The antibody covered a largely hydrophobic surface of a CpXC domain-containing protein from Paenibacillus: a helix ending in asparagine and aspartate, the loop that followed it, and parts of the neighbouring strands.

Target sequence: MANAYKVRATCGSPSCAYAHPHDIIRAVNYESSYAMALMLNDIPSYMSCPSCGNDLHFYPFALIEELGT

Starting antibody Fv: VH: EVQLVESGPGLVQPSQSLSITCTVSGFSLTDYAVHWVRQSPGKGLEWLGVIFSAGPTNYNAAFISRLSITKDNSKSQVFFKMNSLQPNDTAVYYCDRLISRRSTDSYWGQGTLVTVSA VL: DVLMTQSPLSLPVSLGDQASISCRSSQTFDDEDLLYNLEWYLQKPGQSPKLLIYKVSNRHYGVPDRFSGSGSGTDFTLKISRVEAEDLGVYYCFQQLLFKFTFGGGTKLEIK

Backbone model:
């Protein structure tokens, strides 16, 4: 139905495949999602990667769904 | 080593503006947010606002109408301005680098006392 | 607005006692909110506040293991298992929720 610009999280370790299953923050456009991902580096994360214990990496994400029935 | 040093006026007359400069060293303002906190005998520590590494700011709702935080990354300086000071704004003002994804170390300046004459 | 209510305001103890300091948030946290953090600071007379605990229960480097933090939801506790003279001062909790930050009112730990 609508464009959804989000911030998502994955493990910061290059050898870990963990991807966090939920969106972190909703944004109104890609530029806002990008700025919010950068701001997240300035605050601590409550949860470390549950697979390896390393810090999470935050990144902008866009989910565009077709209208349909 | 990481340091933050506040430089302010000391004494301010009622209804006037307060300007404090935070000079940082040992880290880049493009990598860390800087927070402002004050401490008074009546209210203890109060969080006032933050300027994030990328430039956005956020303020305590009680202060948003009279507070502005800006910075100059190339000079390693953060600027705090608060308007319309009253005697109950008398406090020690700190600039801080709080913990983040990049570091679990918390660094506080020594603070600068600002007295608003009664 | 998020409020952090800290109790007690003053906590007189004898050296060697256990101490317990409570902090309560007016806002409940969702387990899906990775952007939550709860810290404890100690401010000794004449000094800047020093970080003791972050992410509810993690001791900062160099903090003795007699300090422990716990809690979830709206209720958080700092415990000191055996109070030493160097532990005296004012304790503050500090909440971060997304990009909002709030101190508790403080608890003065002092000798009876």

All structures and outcomes here were predicted by a model, not measured, and real binding may differ. Heavy- and light-chain residues carry the prefixes H: and L:, while target residues have none. Numbering is sequential along each chain. Each trial mutated the best design so far, called the reference, and mutations were kept only where stated.

## Trial 1

H:R101D + L:Q96D introduced two acids. H:R101 had hydrogen-bonded to N41 and the backbones of I43 and L56 while resting on F58, and L:Q96 had touched I43. By the model, the variant was far less likely to bind. No reliable pose emerged, perhaps because carboxylates suited neither the hydrophobic surface nor nearby D42.

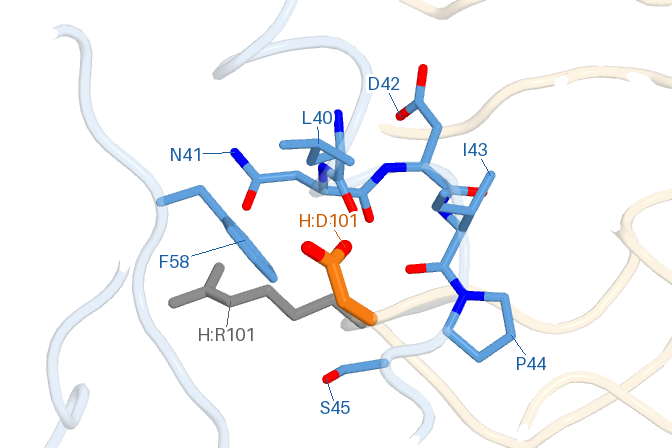
H:R101D laid onto the reference pose, with the old side chain gray, the new one orange, and target residues including N41, D42 and I43 blue. Dashes in these pictures mark polar contacts in a single prediction; a bond that most other predictions lack is treated as absent in the text.

## Trial 2

In H:Y32W + L:F99P, the tyrosine had only grazed D42, whereas the phenylalanine had lain against I25, M39, L40 and I43. Binding was predicted to be less likely, and the antibody's placement was uncertain. Proline may have covered that hydrophobic patch poorly or distorted CDR-L3, though the tryptophan could also have contributed.

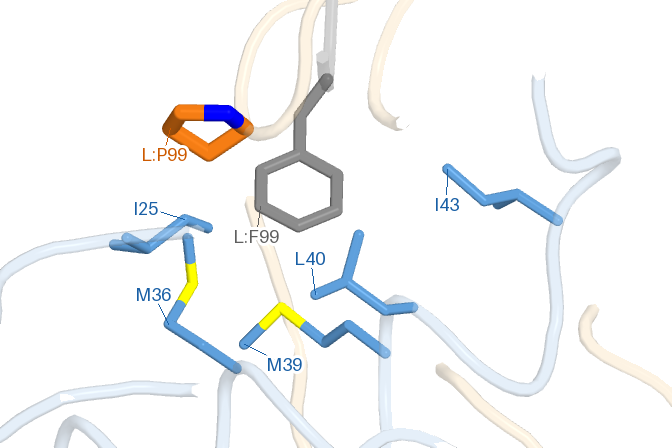
L:F99P beside I25, M39, L40 and I43.

## Trial 3

L:L34P + L:L35A replaced two CDR-L1 leucines. The first had touched H20, M47 and L56 and paired its backbone with Y46, and the second had met I24, L40 and F58. The model found this variant more likely to bind, and it became the reference. The L:P34 backbone hydrogen-bonded to S45, while L:A35 merely brushed I43 and P44. These sparser contacts did not explain the gain, although proline may have favored a useful loop shape.

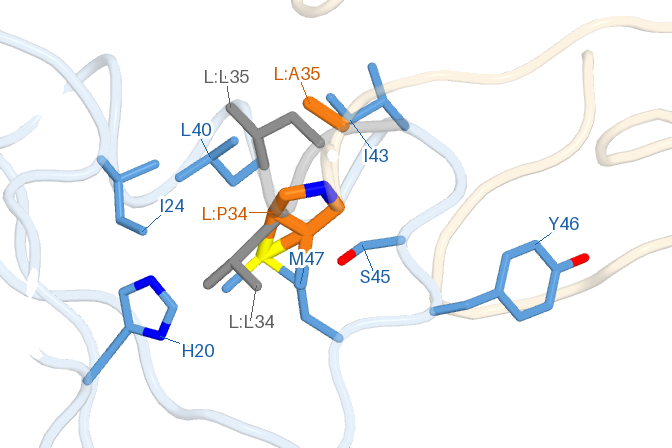
L:L34P + L:L35A near I24, L40, S45 and Y46.

## Trial 4

H:S100L + L:P34K changed a CDR-H3 serine lying against D42 and I43, and the proline bonded to S45. The predicted likelihood of binding fell steeply, leaving no dependable pose. Leucine might have crowded the end of the helix, or lysine might have loosened CDR-L1.

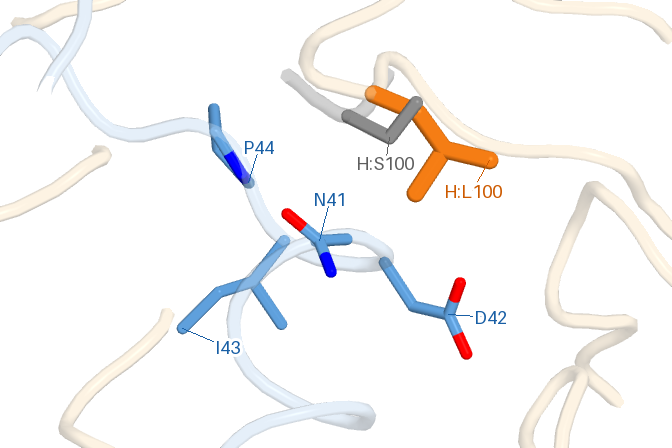
H:S100L on the reference pose, near D42 and I43.

## Trial 5

H:F52M + L:F99P removed two aromatic rings around M39. H:F52 had also contacted D42, and L:F99 had reached I25, L40 and I43. This design was much less likely to bind, according to the model, which could not place it with confidence. Losing both rings plausibly left the helix poorly covered.

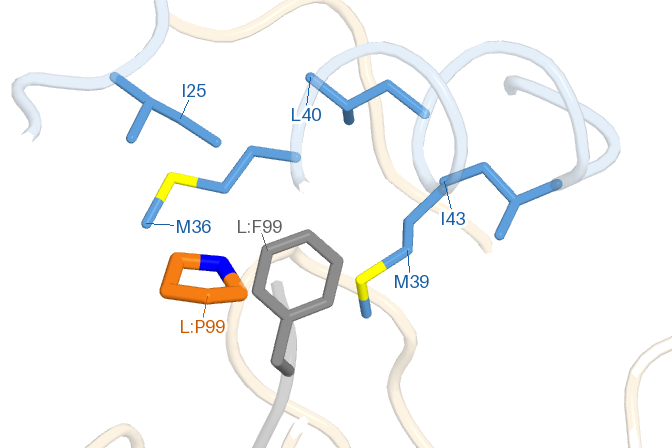
L:F99P with I25, M36, M39 and L40.

## Trial 6

L:P34L + L:F99W restored leucine where proline had bonded to S45, and enlarged the ring facing I25, M39, L40 and I43. The model rated binding less likely. L:L34 only skimmed I24 and Y46, L:W99 gained M36 but lost I43, and L:L98 left I25. The bulky indole may have displaced CDR-L3, but its effect was not separated from the reversion.

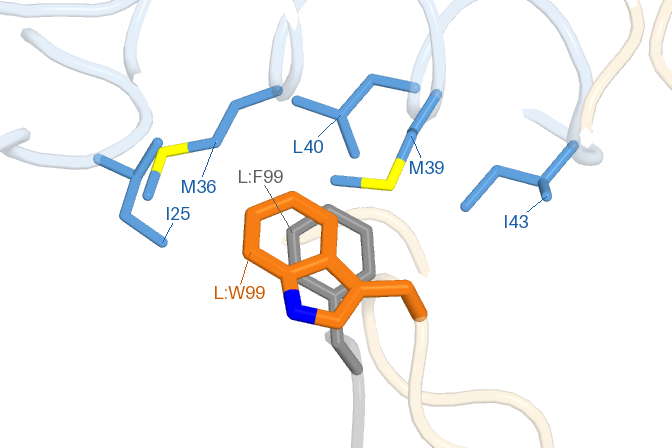
L:F99W among I25, M36, M39, L40 and I43.

## Trial 7

H:R101I + H:R102T replaced adjacent CDR-H3 arginines. H:R101 had engaged N41, I43, S45, L56 and F58, and H:R102 had formed a salt bridge with D42. Binding became far less likely in the model, with no trustworthy pose. Neither replacement could offer arginine's charge or long reach, a possible cause.

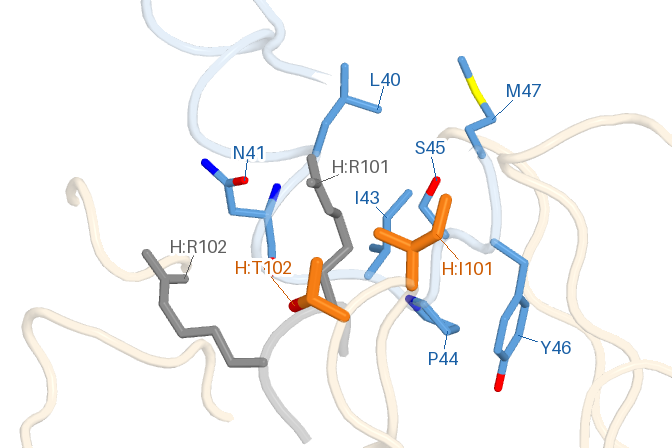
H:R101I + H:R102T overlaid on the reference pose, near N41, I43 and S45.

## Trial 8

H:R101G + L:N37R removed the side chain that had reached N41, L56 and F58, and put arginine where asparagine had touched P44. By the model, the variant was about as likely to bind, and the reference stayed. In a shifted pose, H:G101 kept the backbone hydrogen bonds to N41 and I43, L:R37 lay against Y46, and L:K55 formed a salt bridge with D55, while CDR-L3 lost I25 and L40. Backbone pairing may thus have mattered more than the H:R101 side chain, or the new contacts compensated.

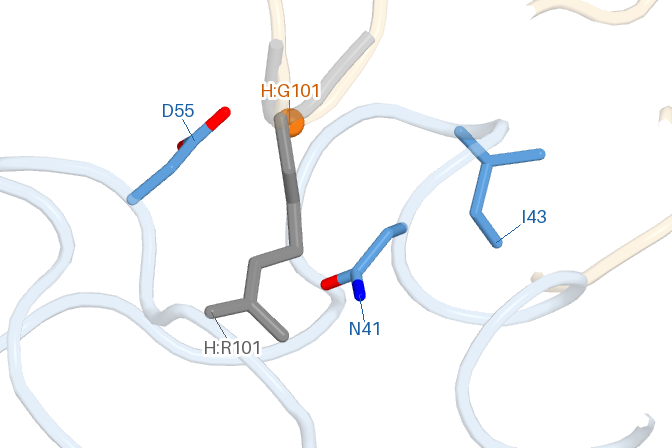
H:R101G near N41, I43 and D55, with the reference laid onto the new pose.

## Trial 9

H:S53K + L:N37W enlarged a CDR-H2 serine that had hydrogen-bonded to D42 through both backbone and hydroxyl, and the asparagine beside P44. The model judged the pair less likely to bind. H:K53 kept the backbone bond but made no salt bridge, and H:A33 and H:S100 lost contact with D42. L:W37 spread over P44, S45 and Y46. A small hydroxyl may have fitted D42 better than a long, charged chain.

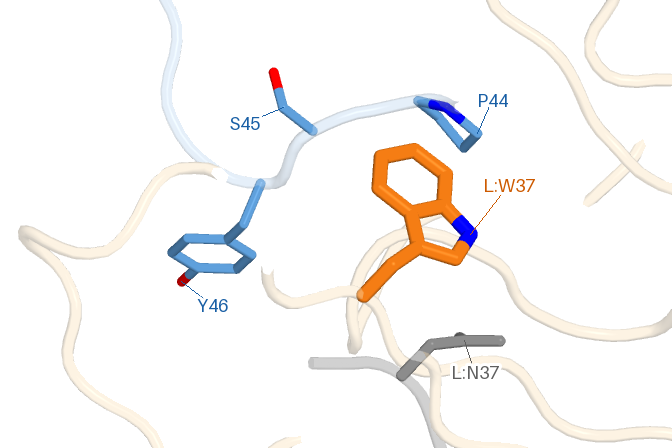
L:N37W alongside P44, S45 and Y46.

## Trial 10

H:F52P + L:F99V shrank both phenylalanines flanking M39, which between them had also covered I25, L40, D42 and I43. The predicted chance of binding dropped. H:P52 retained only M39, and L:V99 only M39 and L40. Although H:V50 and H:N58 now met M39, they probably could not make up for the lost coverage.

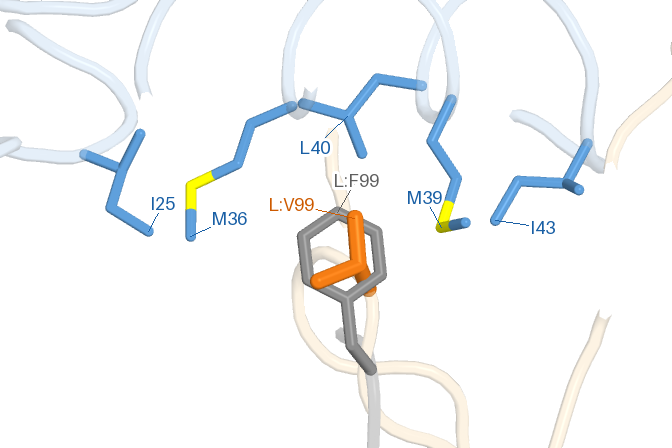
L:F99V with I25, M39, L40 and I43.

## Trial 11

L:L98I + L:F99W altered CDR-L3 neighbours that had shared I25, the phenylalanine also touching M39, L40 and I43. The result was less likely to bind, by the model. L:I98 just brushed I43 and L:W99 held only M39 and L40, though L:K55 gained a salt bridge to D55. As in trial 6, tryptophan may have been too large, but it was again not tested alone.

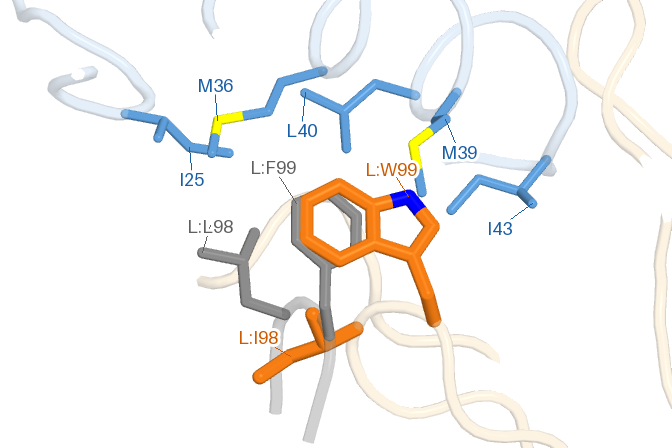
L:L98I + L:F99W near I25, M39, L40 and I43.

## Trial 12

H:F52Y + L:A35S added a hydroxyl to the ring against M39 and D42, and another to the alanine grazing I43 and P44. The model made binding far less likely and settled on no clear pose. Burying a hydroxyl without a hydrogen-bond partner is costly, which might have applied at either site.

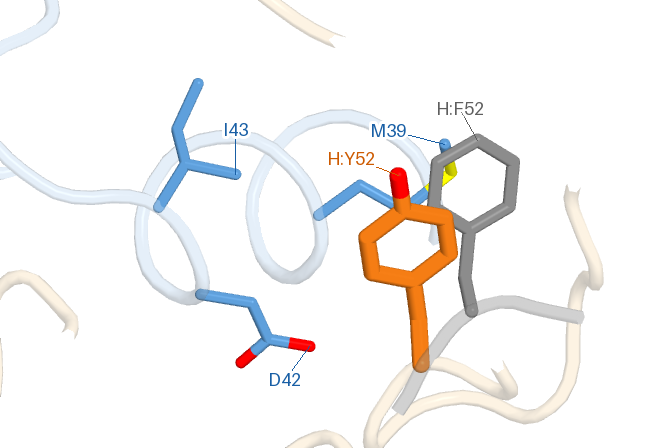
H:F52Y beside M39, D42 and I43.

## Trial 13

H:I99V + L:F99L shortened an isoleucine resting on P44 and replaced the ring over I25, M39, L40 and I43. This variant was more likely to bind, by the model, and became the reference. The pose shifted: L:L99 settled on M36, M39 and L40, while H:V99 scarcely reached P44. H:F52 gained I43, H:P56 gained A35, and H:R101 bonded to the L40 backbone, although H:A33 and H:S100 lost contacts. Together, the smaller hydrophobic residues may have let the antibody seat better on the helix.

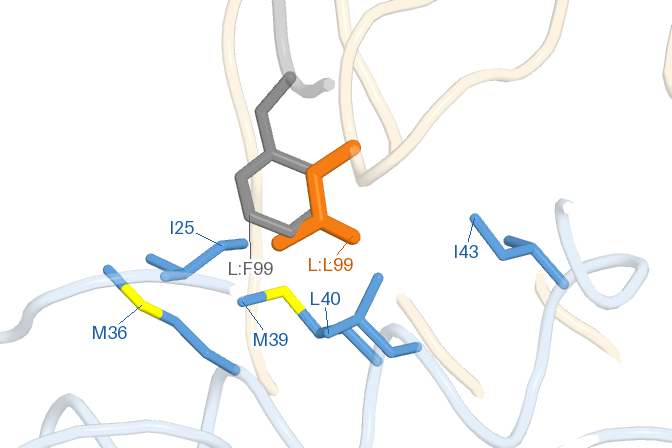
L:F99L among I25, M36, M39, L40 and I43.

## Trial 14

H:P56R + L:Y36F changed the proline against A35 and M39, and a tyrosine that had paired its backbone with Y46 and touched M47 and S48. Predicted binding became much less likely. H:R56 kept the helix contacts and added a salt bridge to E31, and L:F36 kept the backbone pairing but leaned on Y46 instead. H:F52 lost I43, H:R101 lost L40, and L:D33 lost M47. Those losses may have outweighed the gains, which included hydrogen bonds from L:E32 to H20 and H22.

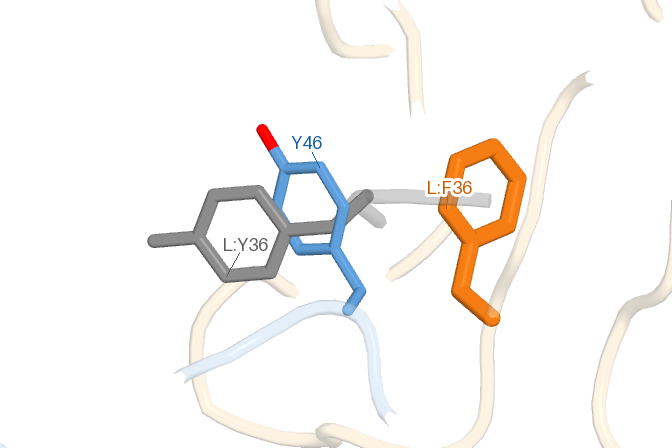
L:Y36F beside Y46, with the reference superposed on the new pose.

## Trial 15

L:F29W + L:Q96V combined a position without lasting target contact and a glutamine lying against P44. The model gave the variant a lower chance of binding. L:W29 stayed off the target and L:V96 only grazed I43, while H:R101 lost L40 and S45 and L:D33 lost M47. Valine may have been too short, or tryptophan may have disturbed CDR-L1 indirectly.

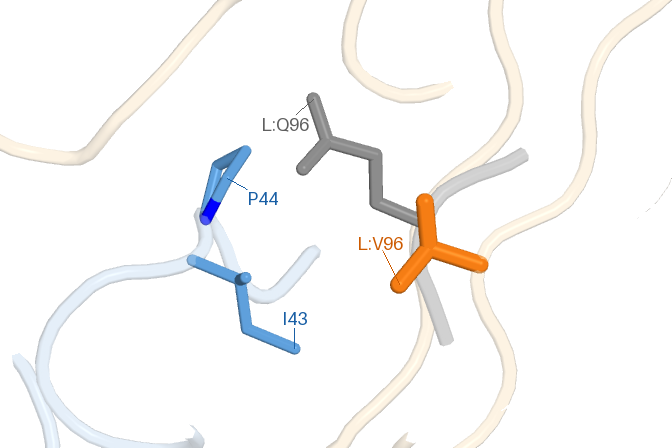
L:Q96V near I43 and P44.

## Trial 16

L:D30H + L:L99T replaced an aspartate with no persistent target contact and the leucine on M36, M39 and L40. Binding was less likely, as modelled. L:H30 found no partner on the target, L:T99 lost M36, and L:L97 parted from Y46. The shorter, more polar threonine probably suited this patch less well, although histidine's share was unknown.

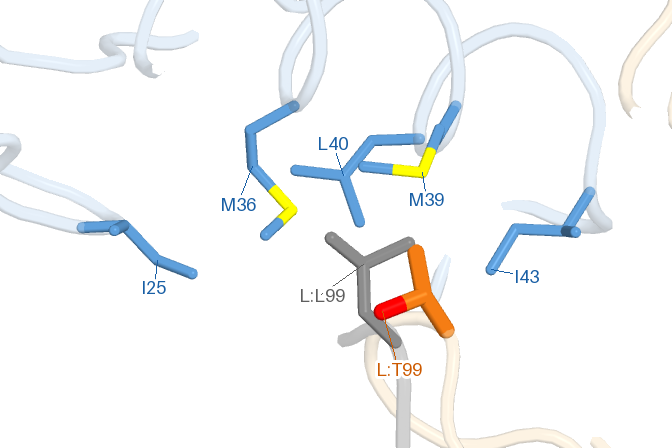
L:L99T beside M36, M39 and L40.

## Trial 17

L:F29L + L:Y36S removed two CDR-L1 rings. Only the tyrosine had steadily contacted the target, at Y46, M47 and S48. The model considered this design far less likely to bind. L:L29 remained off the target, and L:S36 lost the backbone pairing, hardly reaching Y46. H:F52 and H:R101 also lost contacts, suggesting that this loop helped position the whole antibody.

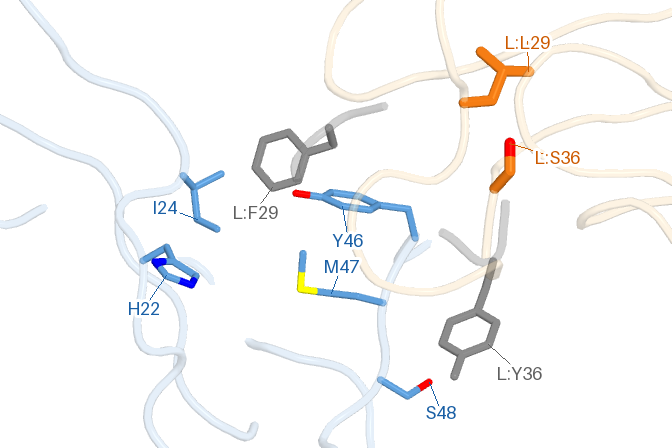
L:F29L + L:Y36S with H22, Y46, M47 and S48.

## Trial 18

H:S100R + L:K55F changed two residues in glancing contact, the serine with D42 and P44 and the lysine with S48 and D55. The modelled likelihood of binding fell sharply, and no pose was reliable. As in trial 4, a large replacement for H:S100 may have lacked room, though removing the charge near D55 could also have mattered.

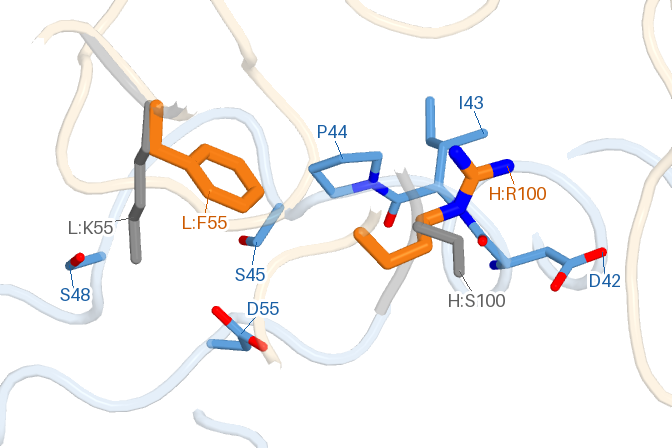
H:S100R + L:K55F on the reference pose, near D42, P44, S48 and D55.

## What the predictions favored

The best design came from trial 13 and carried H:I99V + L:L34P + L:L35A + L:F99L. By the model, it was far more likely to bind than the starting antibody, with moderate confidence in its interface.

Final sequence: VH: EVQLVESGPGLVQPSQSLSITCTVSGFSLTDYAVHWVRQSPGKGLEWLGVIFSAGPTNYNAAFISRLSITKDNSKSQVFFKMNSLQPNDTAVYYCDRLVSRRSTDSYWGQGTLVTVSA VL: DVLMTQSPLSLPVSLGDQASISCRSSQTFDDEDPAYNLEWYLQKPGQSPKLLIYKVSNRHYGVPDRFSGSGSGTDFTLKISRVEAEDLGVYYCFQQLLLKFTFGGGTKLEIK

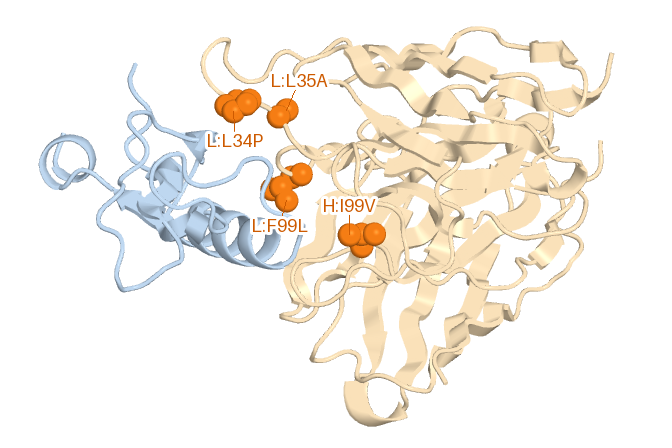
The final complex, with the target pale blue, the antibody pale orange and the mutated side chains as orange spheres.

On the helix, the predictions favored hydrophobic side chains of matched size: L:L99 on M36, M39 and L40, H:F52 on M39 and I43, and H:P56 on A35 and M39. At its polar end they favored hydrogen bonds, from the small H:S53 to D42 and from H:R101 to the backbones of L40, N41, I43 and L56. Glycine was tolerated in place of that arginine when accompanied by L:N37R.

Along the target loop, the favored design paired the backbone of the aromatic L:Y36 with Y46 and set the amides L:N37 and L:Q96 against P44. L:D33 hydrogen-bonded to H20, H22 and Y46, followed in CDR-L1 by the compact L:P34 and L:A35. L:L97 and L:L98 added hydrophobic cover around Y46, as L:F101 did at I43.

Because mutations came in pairs, individual preferences remained inferences. The predictions argued against bulky replacements for H:S100 or H:S53, acids at H:R101 and L:Q96, losing both CDR-H3 arginines, and altering H:F52 or L:Y36. In place of L:L99, they disfavored proline, tryptophan and short, branched side chains.